# Tuning a nanobody against phosphoribosylglycinamide formyltransferase

This site on phosphoribosylglycinamide formyltransferase from Campylobacterales posed a mixed chemical problem. Positively charged lysines and arginines lay alongside hydrophobic side chains and exposed backbone groups, so a binder had to cover greasy surface without burying polar atoms that lacked a partner. Every effect on binding described here was computed from a model's assessment of predicted interfaces, and neither structures nor outcomes were measured.

Target sequence: MVVKKLAVLFSGSGSNLEAILQKLHGKVFGETKIEVVLTLSNKADAGGIAKAAKFGLQSVILNHKDFASREEFDAALVREIEKSGAELTVLAGFMRILTPVFTSRVRAINLHPSLLPLFKGAHA

Starting nanobody: QVKLEESGGGSVQTGGSLRLTCAASGRTLGINIVGWFRQAPGKEREFVSGITWNGGVLGYADSVKGRFTISRDNAKNTVDLQMNSLKPEDTAIYYCAAKVMIEDGDDDKEKDYWGQGTQVTVSS

Backbone model:
């Protein structure tokens, strides 16, 4: 049994976070168990915090406004992710531009809710 | 600001191939998703394919599956659409679009950018 540890970063309502928790957290797929070990928001009022709490996960809150630079905020993100033991980080509606401080040290993927939503200015 | 430029369009006979390139320039740090869209005369603009900036393919419209391949070249800041087995129904203006995280005061937000389009014409 191999455990794959995930971190999930979000800024808002946490609909994608909730889907990850419902469908993946604590589940076994073949010989792999998926475990979310960190949920983190840059917004203290993000609705995803309550959603994570329903699954027994207390979210870490790192408000980007408390840091002097993007690089210092990103370093704090990396420290929390490394402390959690996560092997893959899922950006689930995380509304921050990430610098090489983060991108060079963290394996991350963006989660998108559908194949592609319409871009603004491109309707019918 | 991010600027998107399409190239590689042109005329080809049914069964032929074309490769479209979307070149991103300017402040590319915040690019998240790049997509290809197309608009035939008298029709609504439709999704063709999408890819994350780190190379994760998001999907294809049913009408192009198995014939079109989207890919990203990290070294060149480009996203390509390889179009094989072209049909007259593929005739359209093809647009590149990107979802880009940009600064907005103390917060960041996502904004859509569009290229000007490149014509693809497939003759019988």

Numbering is sequential along each chain and follows no antibody scheme. In the starting model, the binder's acidic CDR3 residues E103, D107 and D108 faced the target's basic cluster of K43, K65, R70 and R96. Binder L29 and M101 rested on target I97, while binder F37, A97, K99, D112 and W114 gathered around target F119. Each step made substitutions in the current lead, the best design up to that point.

## Step 1: E110M

E110M in CDR3 left the modelled interface about the same and was not kept. The glutamate had no stable partner, and the methionine only grazed target M95, probably burying too little surface to matter.

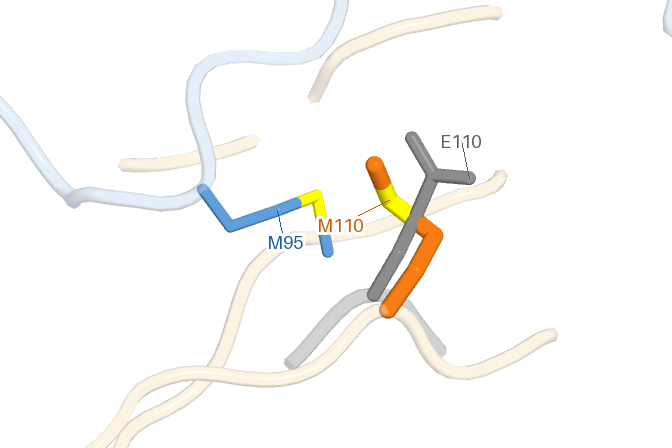
E110M beside target M95, with the old side chain in gray, the new one in orange and target residues in blue. The close-ups each come from a single predicted structure, whose polar contacts are dashed; some don't hold up in repeat predictions, and the text doesn't count them.

## Step 2: E103P

Predicted binding was essentially unchanged by E103P in CDR3, so the glutamate stayed. It had lain against target R70 and formed a salt bridge with it. Proline leaned on target I97 instead, and binder M101 gained contact with target R96, so new packing may have offset the lost charge pair.

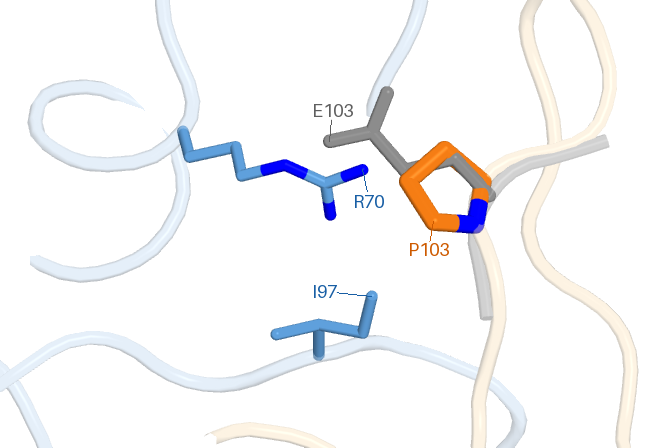
E103P with target R70 and I97.

## Step 3: D107R

With D107R in CDR3, the nanobody was predicted to bind more weakly, and the substitution was dropped. The aspartate had formed salt bridges with target K43 and K65 and a hydrogen bond with target H64. The variant could not be placed reliably, but a positive charge facing those lysines was a likely source of repulsion.

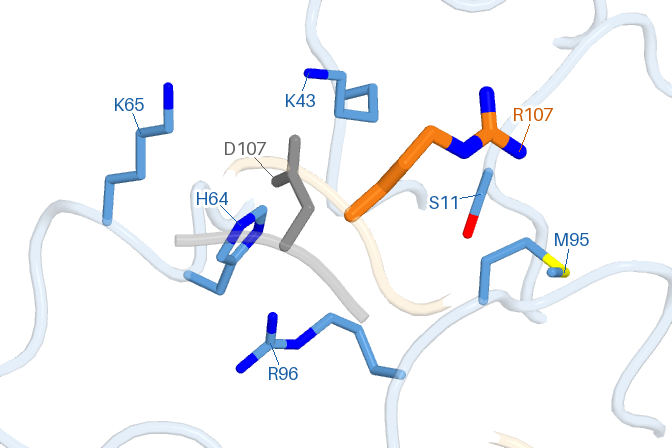
D107R among target K43, H64, K65 and R96.

## Step 4: N54I and E103Y

The modelled interface deteriorated when N54I in CDR2 was combined with E103Y in CDR3, and neither was retained. Binder N54 had made no consistent contact, whereas E103 had paired with target R70. Since proline had given up that salt bridge harmlessly, its loss alone seemed an insufficient explanation. Without a dependable pose, neither substitution could be singled out.

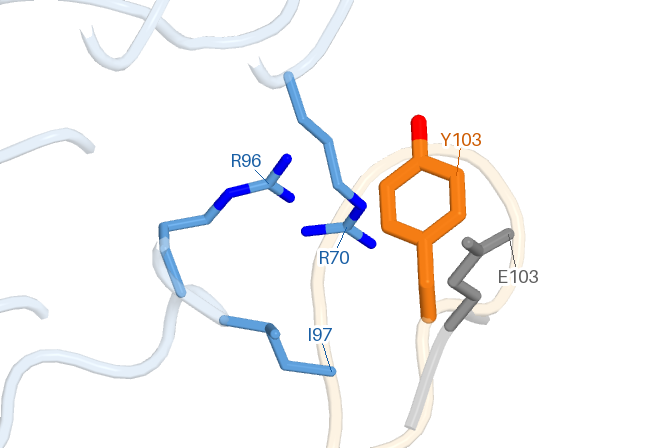
E103Y near target R70, R96 and I97.

## Step 5: D108G

D108G in CDR3 weakened predicted binding and was discarded. The aspartate had formed salt bridges with target R70 and R96, packed against R96 and I97, and hydrogen-bonded to the I97 backbone. The variant's position was uncertain, but glycine has no side chain for this work and may also have loosened the loop.

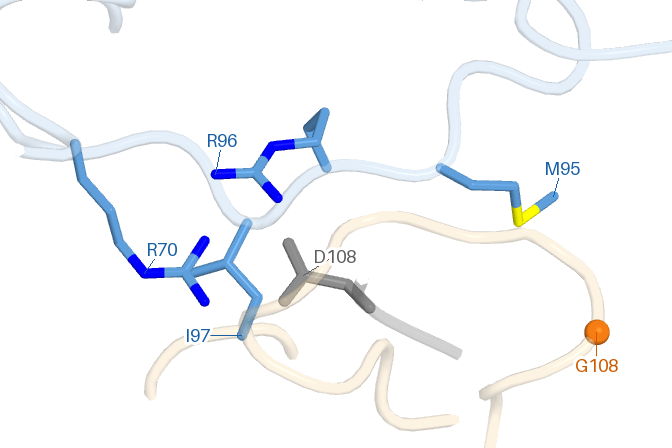
D108G laid onto the earlier design's pose, with target R70, M95, R96 and I97.

## Step 6: G50D

G50D in CDR2 made no appreciable difference to the modelled interface, and the current lead stood. Where glycine had no steady contact, aspartate lay against target S114 and L115, hydrogen-bonding to the serine and to the leucine's backbone. These bonds may only have repaid the cost of stripping water from a carboxylate.

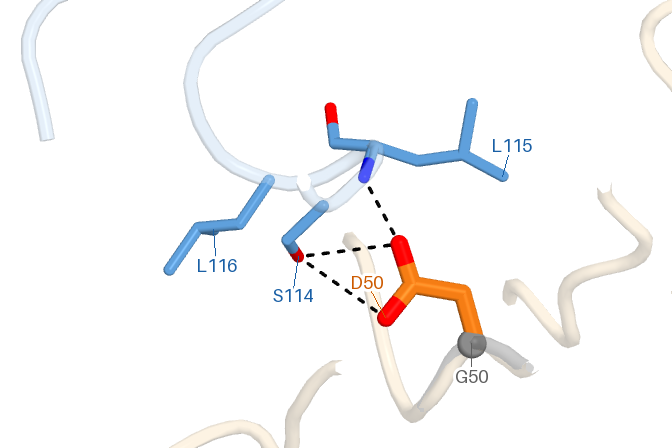
G50D with target S114, L115 and L116, the old binder laid onto the new pose.

## Step 7: I33R

The CDR1 substitution I33R gave a design predicted to bind more weakly, which was set aside. Isoleucine had rested against target H112, and no trustworthy arrangement emerged for arginine. A long, charged side chain plausibly fitted poorly where a compact hydrophobic one had sat.

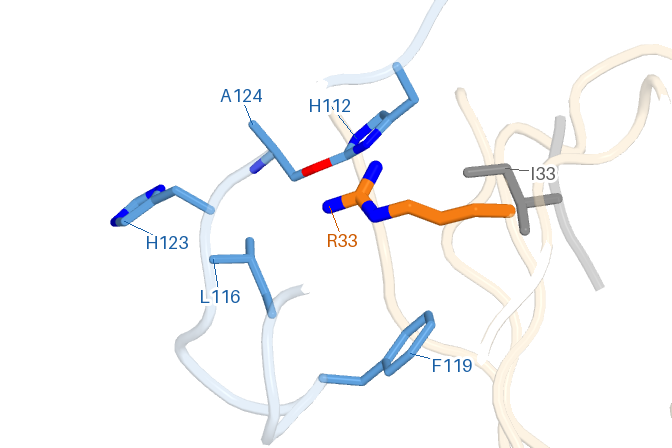
I33R with target H112, L116, F119 and H123.

## Step 8: K99Y

After K99Y in CDR3 the modelled interface deteriorated, so lysine remained. It had packed against target F119, as the hydrocarbon stem of a lysine readily can. A rigid ring may have been hard to accommodate in that crowded spot, although the variant's pose was too uncertain to show this.

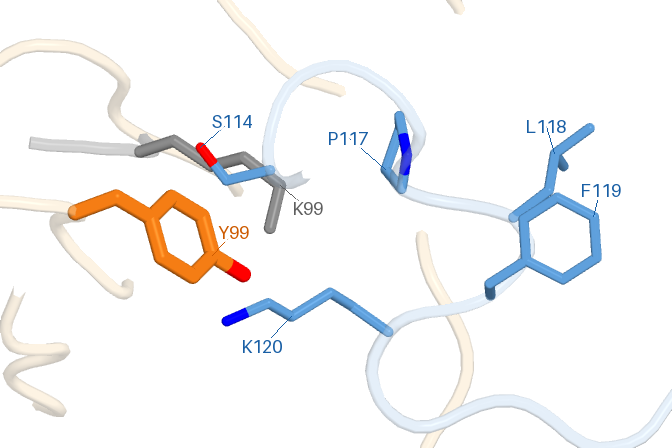
K99Y beside target P117, L118, F119 and K120.

## Step 9: L58E

L58E in CDR2 improved the modelled interface, and this variant became the current lead. Leucine had only brushed target L115 and L116, and glutamate made no lasting contact. Elsewhere, binder T52 came to rest on target N110. The benefit may have been indirect, as the contacts at position 58 did not explain it.

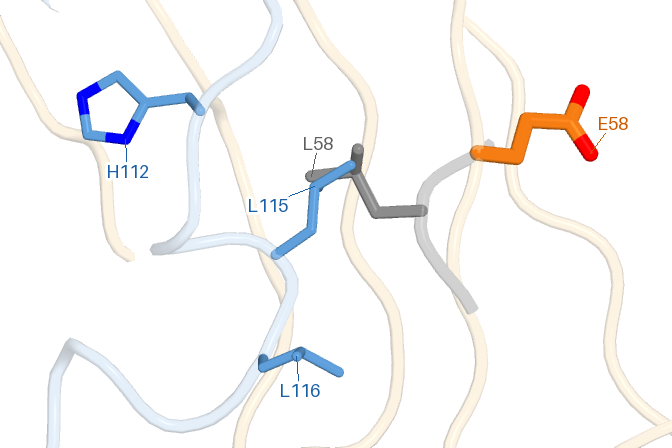
L58E with target H112, L115 and L116.

## Step 10: I102V and D107N

Together, I102V and D107N in CDR3 weakened predicted binding, and both were dropped. Binder I102 had lightly touched target I97, while D107 had held a salt bridge with target K43 and a hydrogen bond with target H64. The variant had no reliable placement. Loss of the negative charge would fit step 3, but the valine could also have contributed.

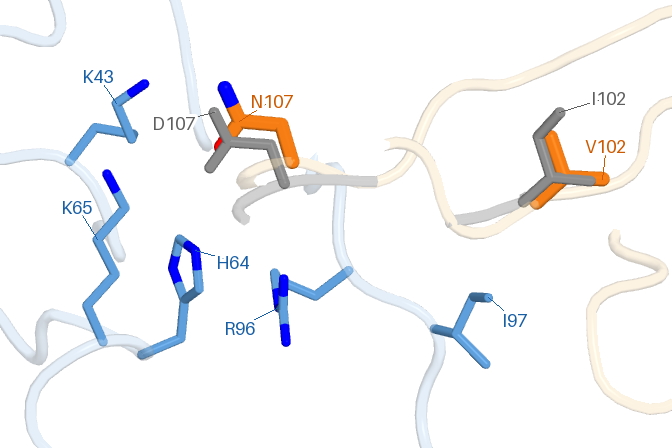
D107N and I102V with target K43, H64, K65, R96 and I97.

## Step 11: T28I and I33P

A variant carrying T28I and I33P, both in CDR1, was predicted to bind more weakly and went no further. Binder T28 had lacked a regular partner, whereas I33 had packed against target H112 and L115. Proline might have disturbed that packing or the loop backbone, but the pose was unresolved and the substitutions were not tested separately.

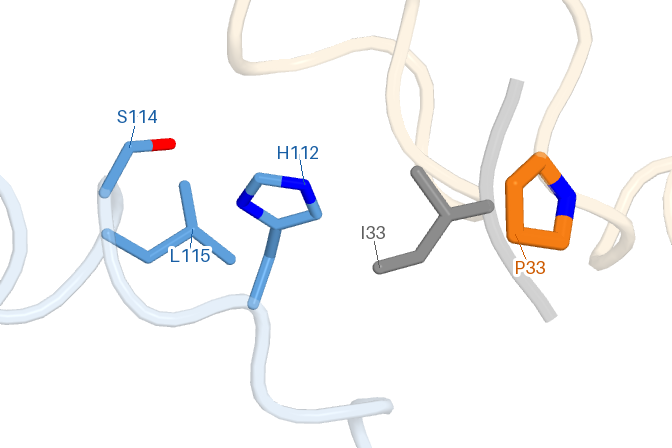
I33P near target H112, S114 and L115.

## Step 12: G30Q and I33V

With G30Q and I33V in CDR1, the nanobody was predicted to bind more tightly, and both joined L58E in the current lead. Glycine had scarcely reached target I97, whereas glutamine packed against it and hydrogen-bonded to the backbone of target L98. Valine kept the isoleucine's contact with target L115 but not with H112.

Elsewhere, binder D107 regained its salt bridge with target K65, while binder L29 and T52 lost their packing on target I97 and N110, respectively. The glutamine's hydrogen bond was a plausible contributor, though the gain belonged to the pair.

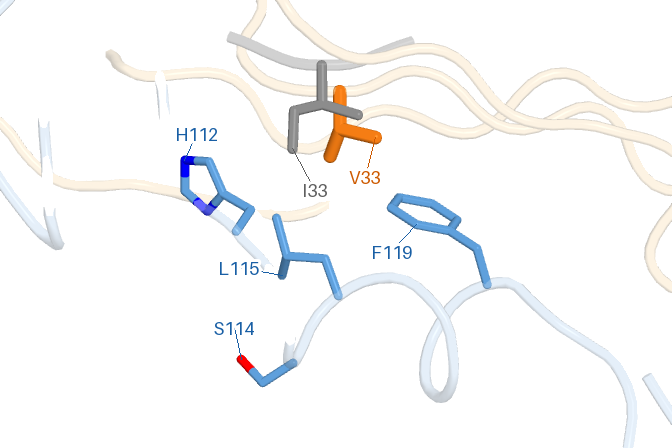
I33V with target H112, S114, L115 and F119.

## Step 13: N54F

The modelled interface improved greatly with N54F in CDR2, which was carried forward. Asparagine had merely skimmed target A108, I109 and N110. Phenylalanine packed against these strand residues and reached target L91 and the helix residue T103. Its backbone also hydrogen-bonded with target N110, including a main-chain pairing, while binder T52 settled on target N110 and binder E110 on target M95.

The ring probably covered a largely hydrophobic patch that the small, polar asparagine could not, holding the loop where its backbone could meet the strand.

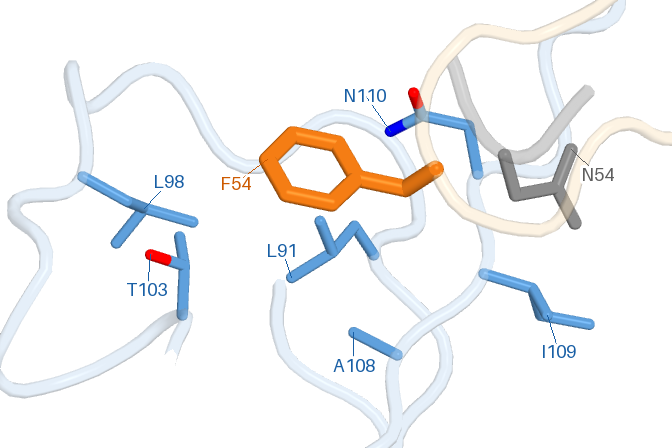
N54F among target L91, L98, T103, A108, I109 and N110.

## Step 14: E103P

On the new lead, E103P again left predicted binding about level and was not adopted. The CDR3 salt bridge to target R70 gave way to proline packing on target I97. Binder F47 gained contact with target L115, and binder E110 lost its contact with target M95. As in step 2, the exchanges appeared to cancel.

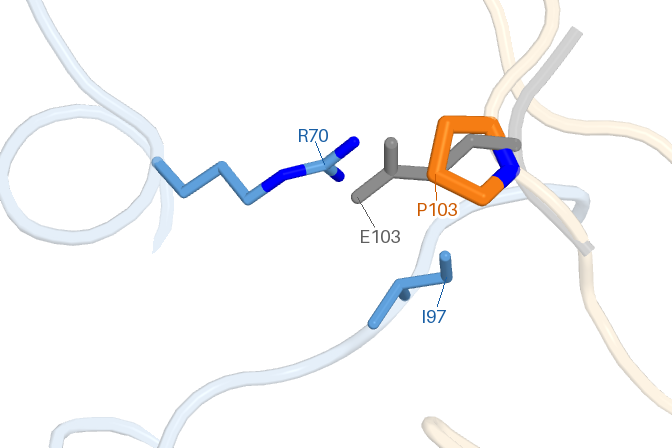
E103P alongside target R70 and I97.

## Step 15: Q30I

Q30I in CDR1 made the modelled interface deteriorate sharply, so glutamine was kept. Both side chains packed against target I97, but only glutamine hydrogen-bonded to the backbone of target R96 and L98. New packing by binder F47, K99 and E103, on target L115, L118 and R70 respectively, did not compensate. This suggested that the polar amide supplied much of the value at position 30.

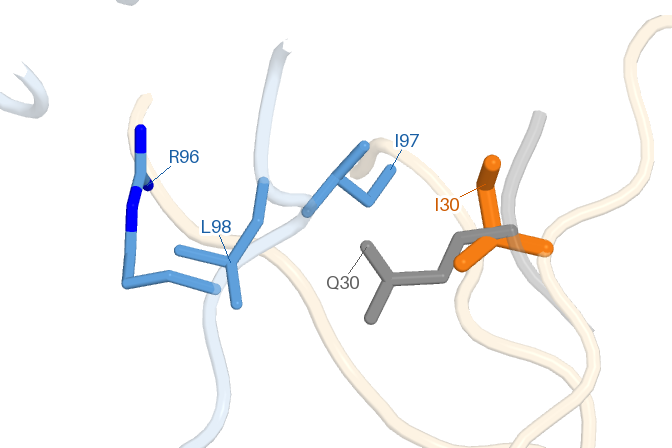
Q30I with target R96, I97 and L98.

## Step 16: T52L

Predicted binding held steady with T52L in CDR2, and the current lead was unchanged. Threonine had contacted target N110, and leucine extended this to target H112 and L115. Binder T28 gained packing on target I97, and the backbone of binder N32 bonded to target N110.

However, target R96 lost its backbone hydrogen bond from binder Q30 and its packing with binder M101, and binder E110 left target M95. Gains in one area seemed to be paid for in another.

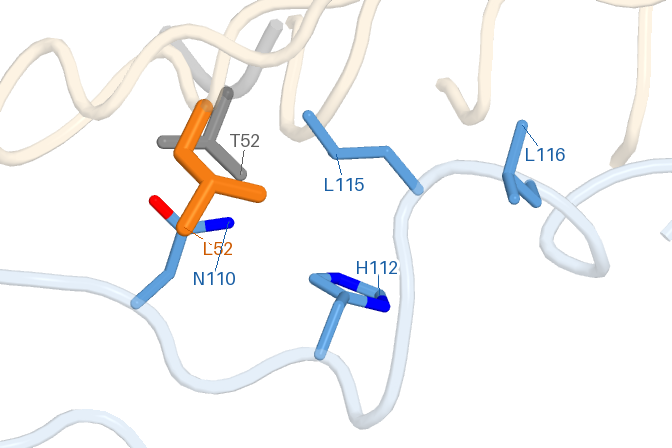
T52L beside target N110, H112, L115 and L116.

## Step 17: I102A

With I102A in CDR3, the design was predicted to bind far more weakly and was rejected. Isoleucine had made only glancing contact with target I97, and the variant could not be positioned with confidence, so contacts did not account for the size of the loss. The side chain may have supported the shape of CDR3.

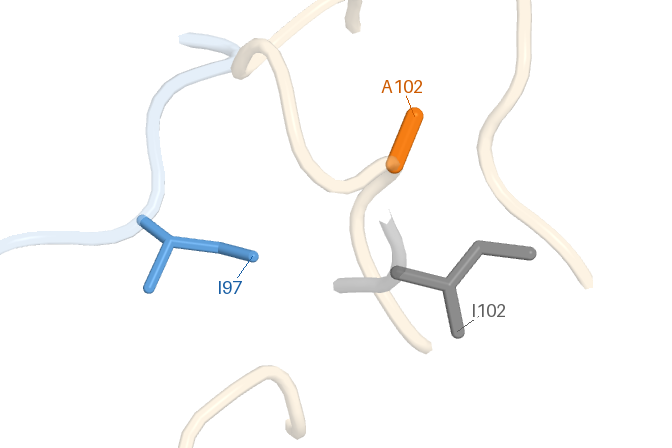
I102A laid onto the earlier design's pose, with target I97.

## Step 18: V33L and F54L

Combining V33L in CDR1 with F54L in CDR2 caused the modelled interface to deteriorate, and neither was kept. Binder V33 by then had no persistent contact, whereas L33 reached target H112, L115 and F119. Binder L54 retained the main-chain pairing with target N110 and packing on A108, but lost the ring's packing on target L91, T103, I109 and N110. That shrinking footprint was the likelier cause, although V33L was not tested alone.

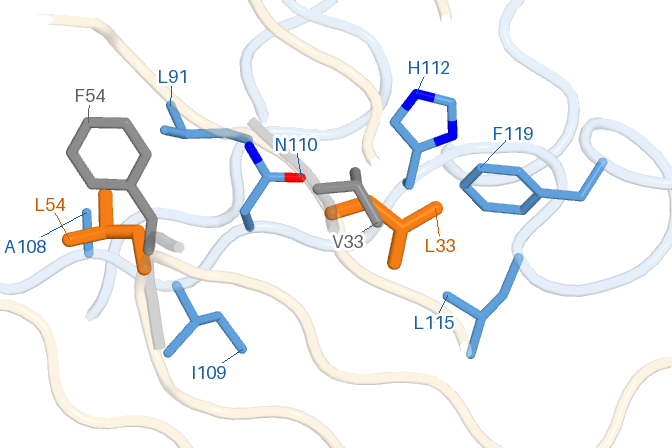
F54L and V33L with target L91, A108, I109, N110, H112, L115 and F119.

## The resulting design and what the target favored

The best design came from step 13 and carried G30Q, I33V, N54F and L58E. It was predicted to bind far more tightly than the starting nanobody, with a confidently modelled interface.

Final sequence: QVKLEESGGGSVQTGGSLRLTCAASGRTLQINVVGWFRQAPGKEREFVSGITWFGGVEGYADSVKGRFTISRDNAKNTVDLQMNSLKPEDTAIYYCAAKVMIEDGDDDKEKDYWGQGTQVTVSS

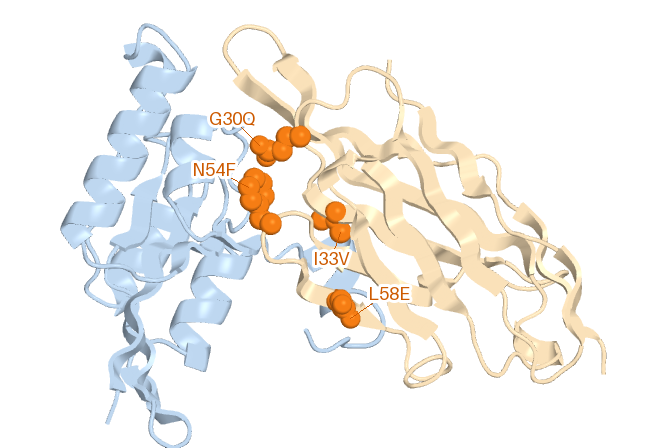
The whole final complex, with the target in pale blue, the binder in pale orange and side chains that differ from the start as orange spheres.

The predictions favored an aromatic ring at binder position 54, covering the patch around target L91, A108 and I109 while its backbone paired with target N110. At position 30 they favored glutamine, which could both lie on target I97 and bond to the neighboring backbone. Aspartates at 107 and 108 suited the target's basic cluster, whereas the salt bridge from binder E103 was replaceable by proline packing. Hydrophobic binder residues completed the interface, with L29 and M101 around target I97 and F37 on target F119.

The models also preferred isoleucine at 102 and glutamate at 58 despite little direct contact, and accepted a compact hydrophobic residue at 33. They argued against reversing the charge at 107, removing the side chain at 108, trimming 102 to alanine, replacing the amide at 30 with hydrocarbon, or placing arginine at 33 or tyrosine at 99. Extra contacts at 50 and 52 brought no predicted gain, so a new contact had to be weighed against its likely cost in lost hydration or displaced interactions.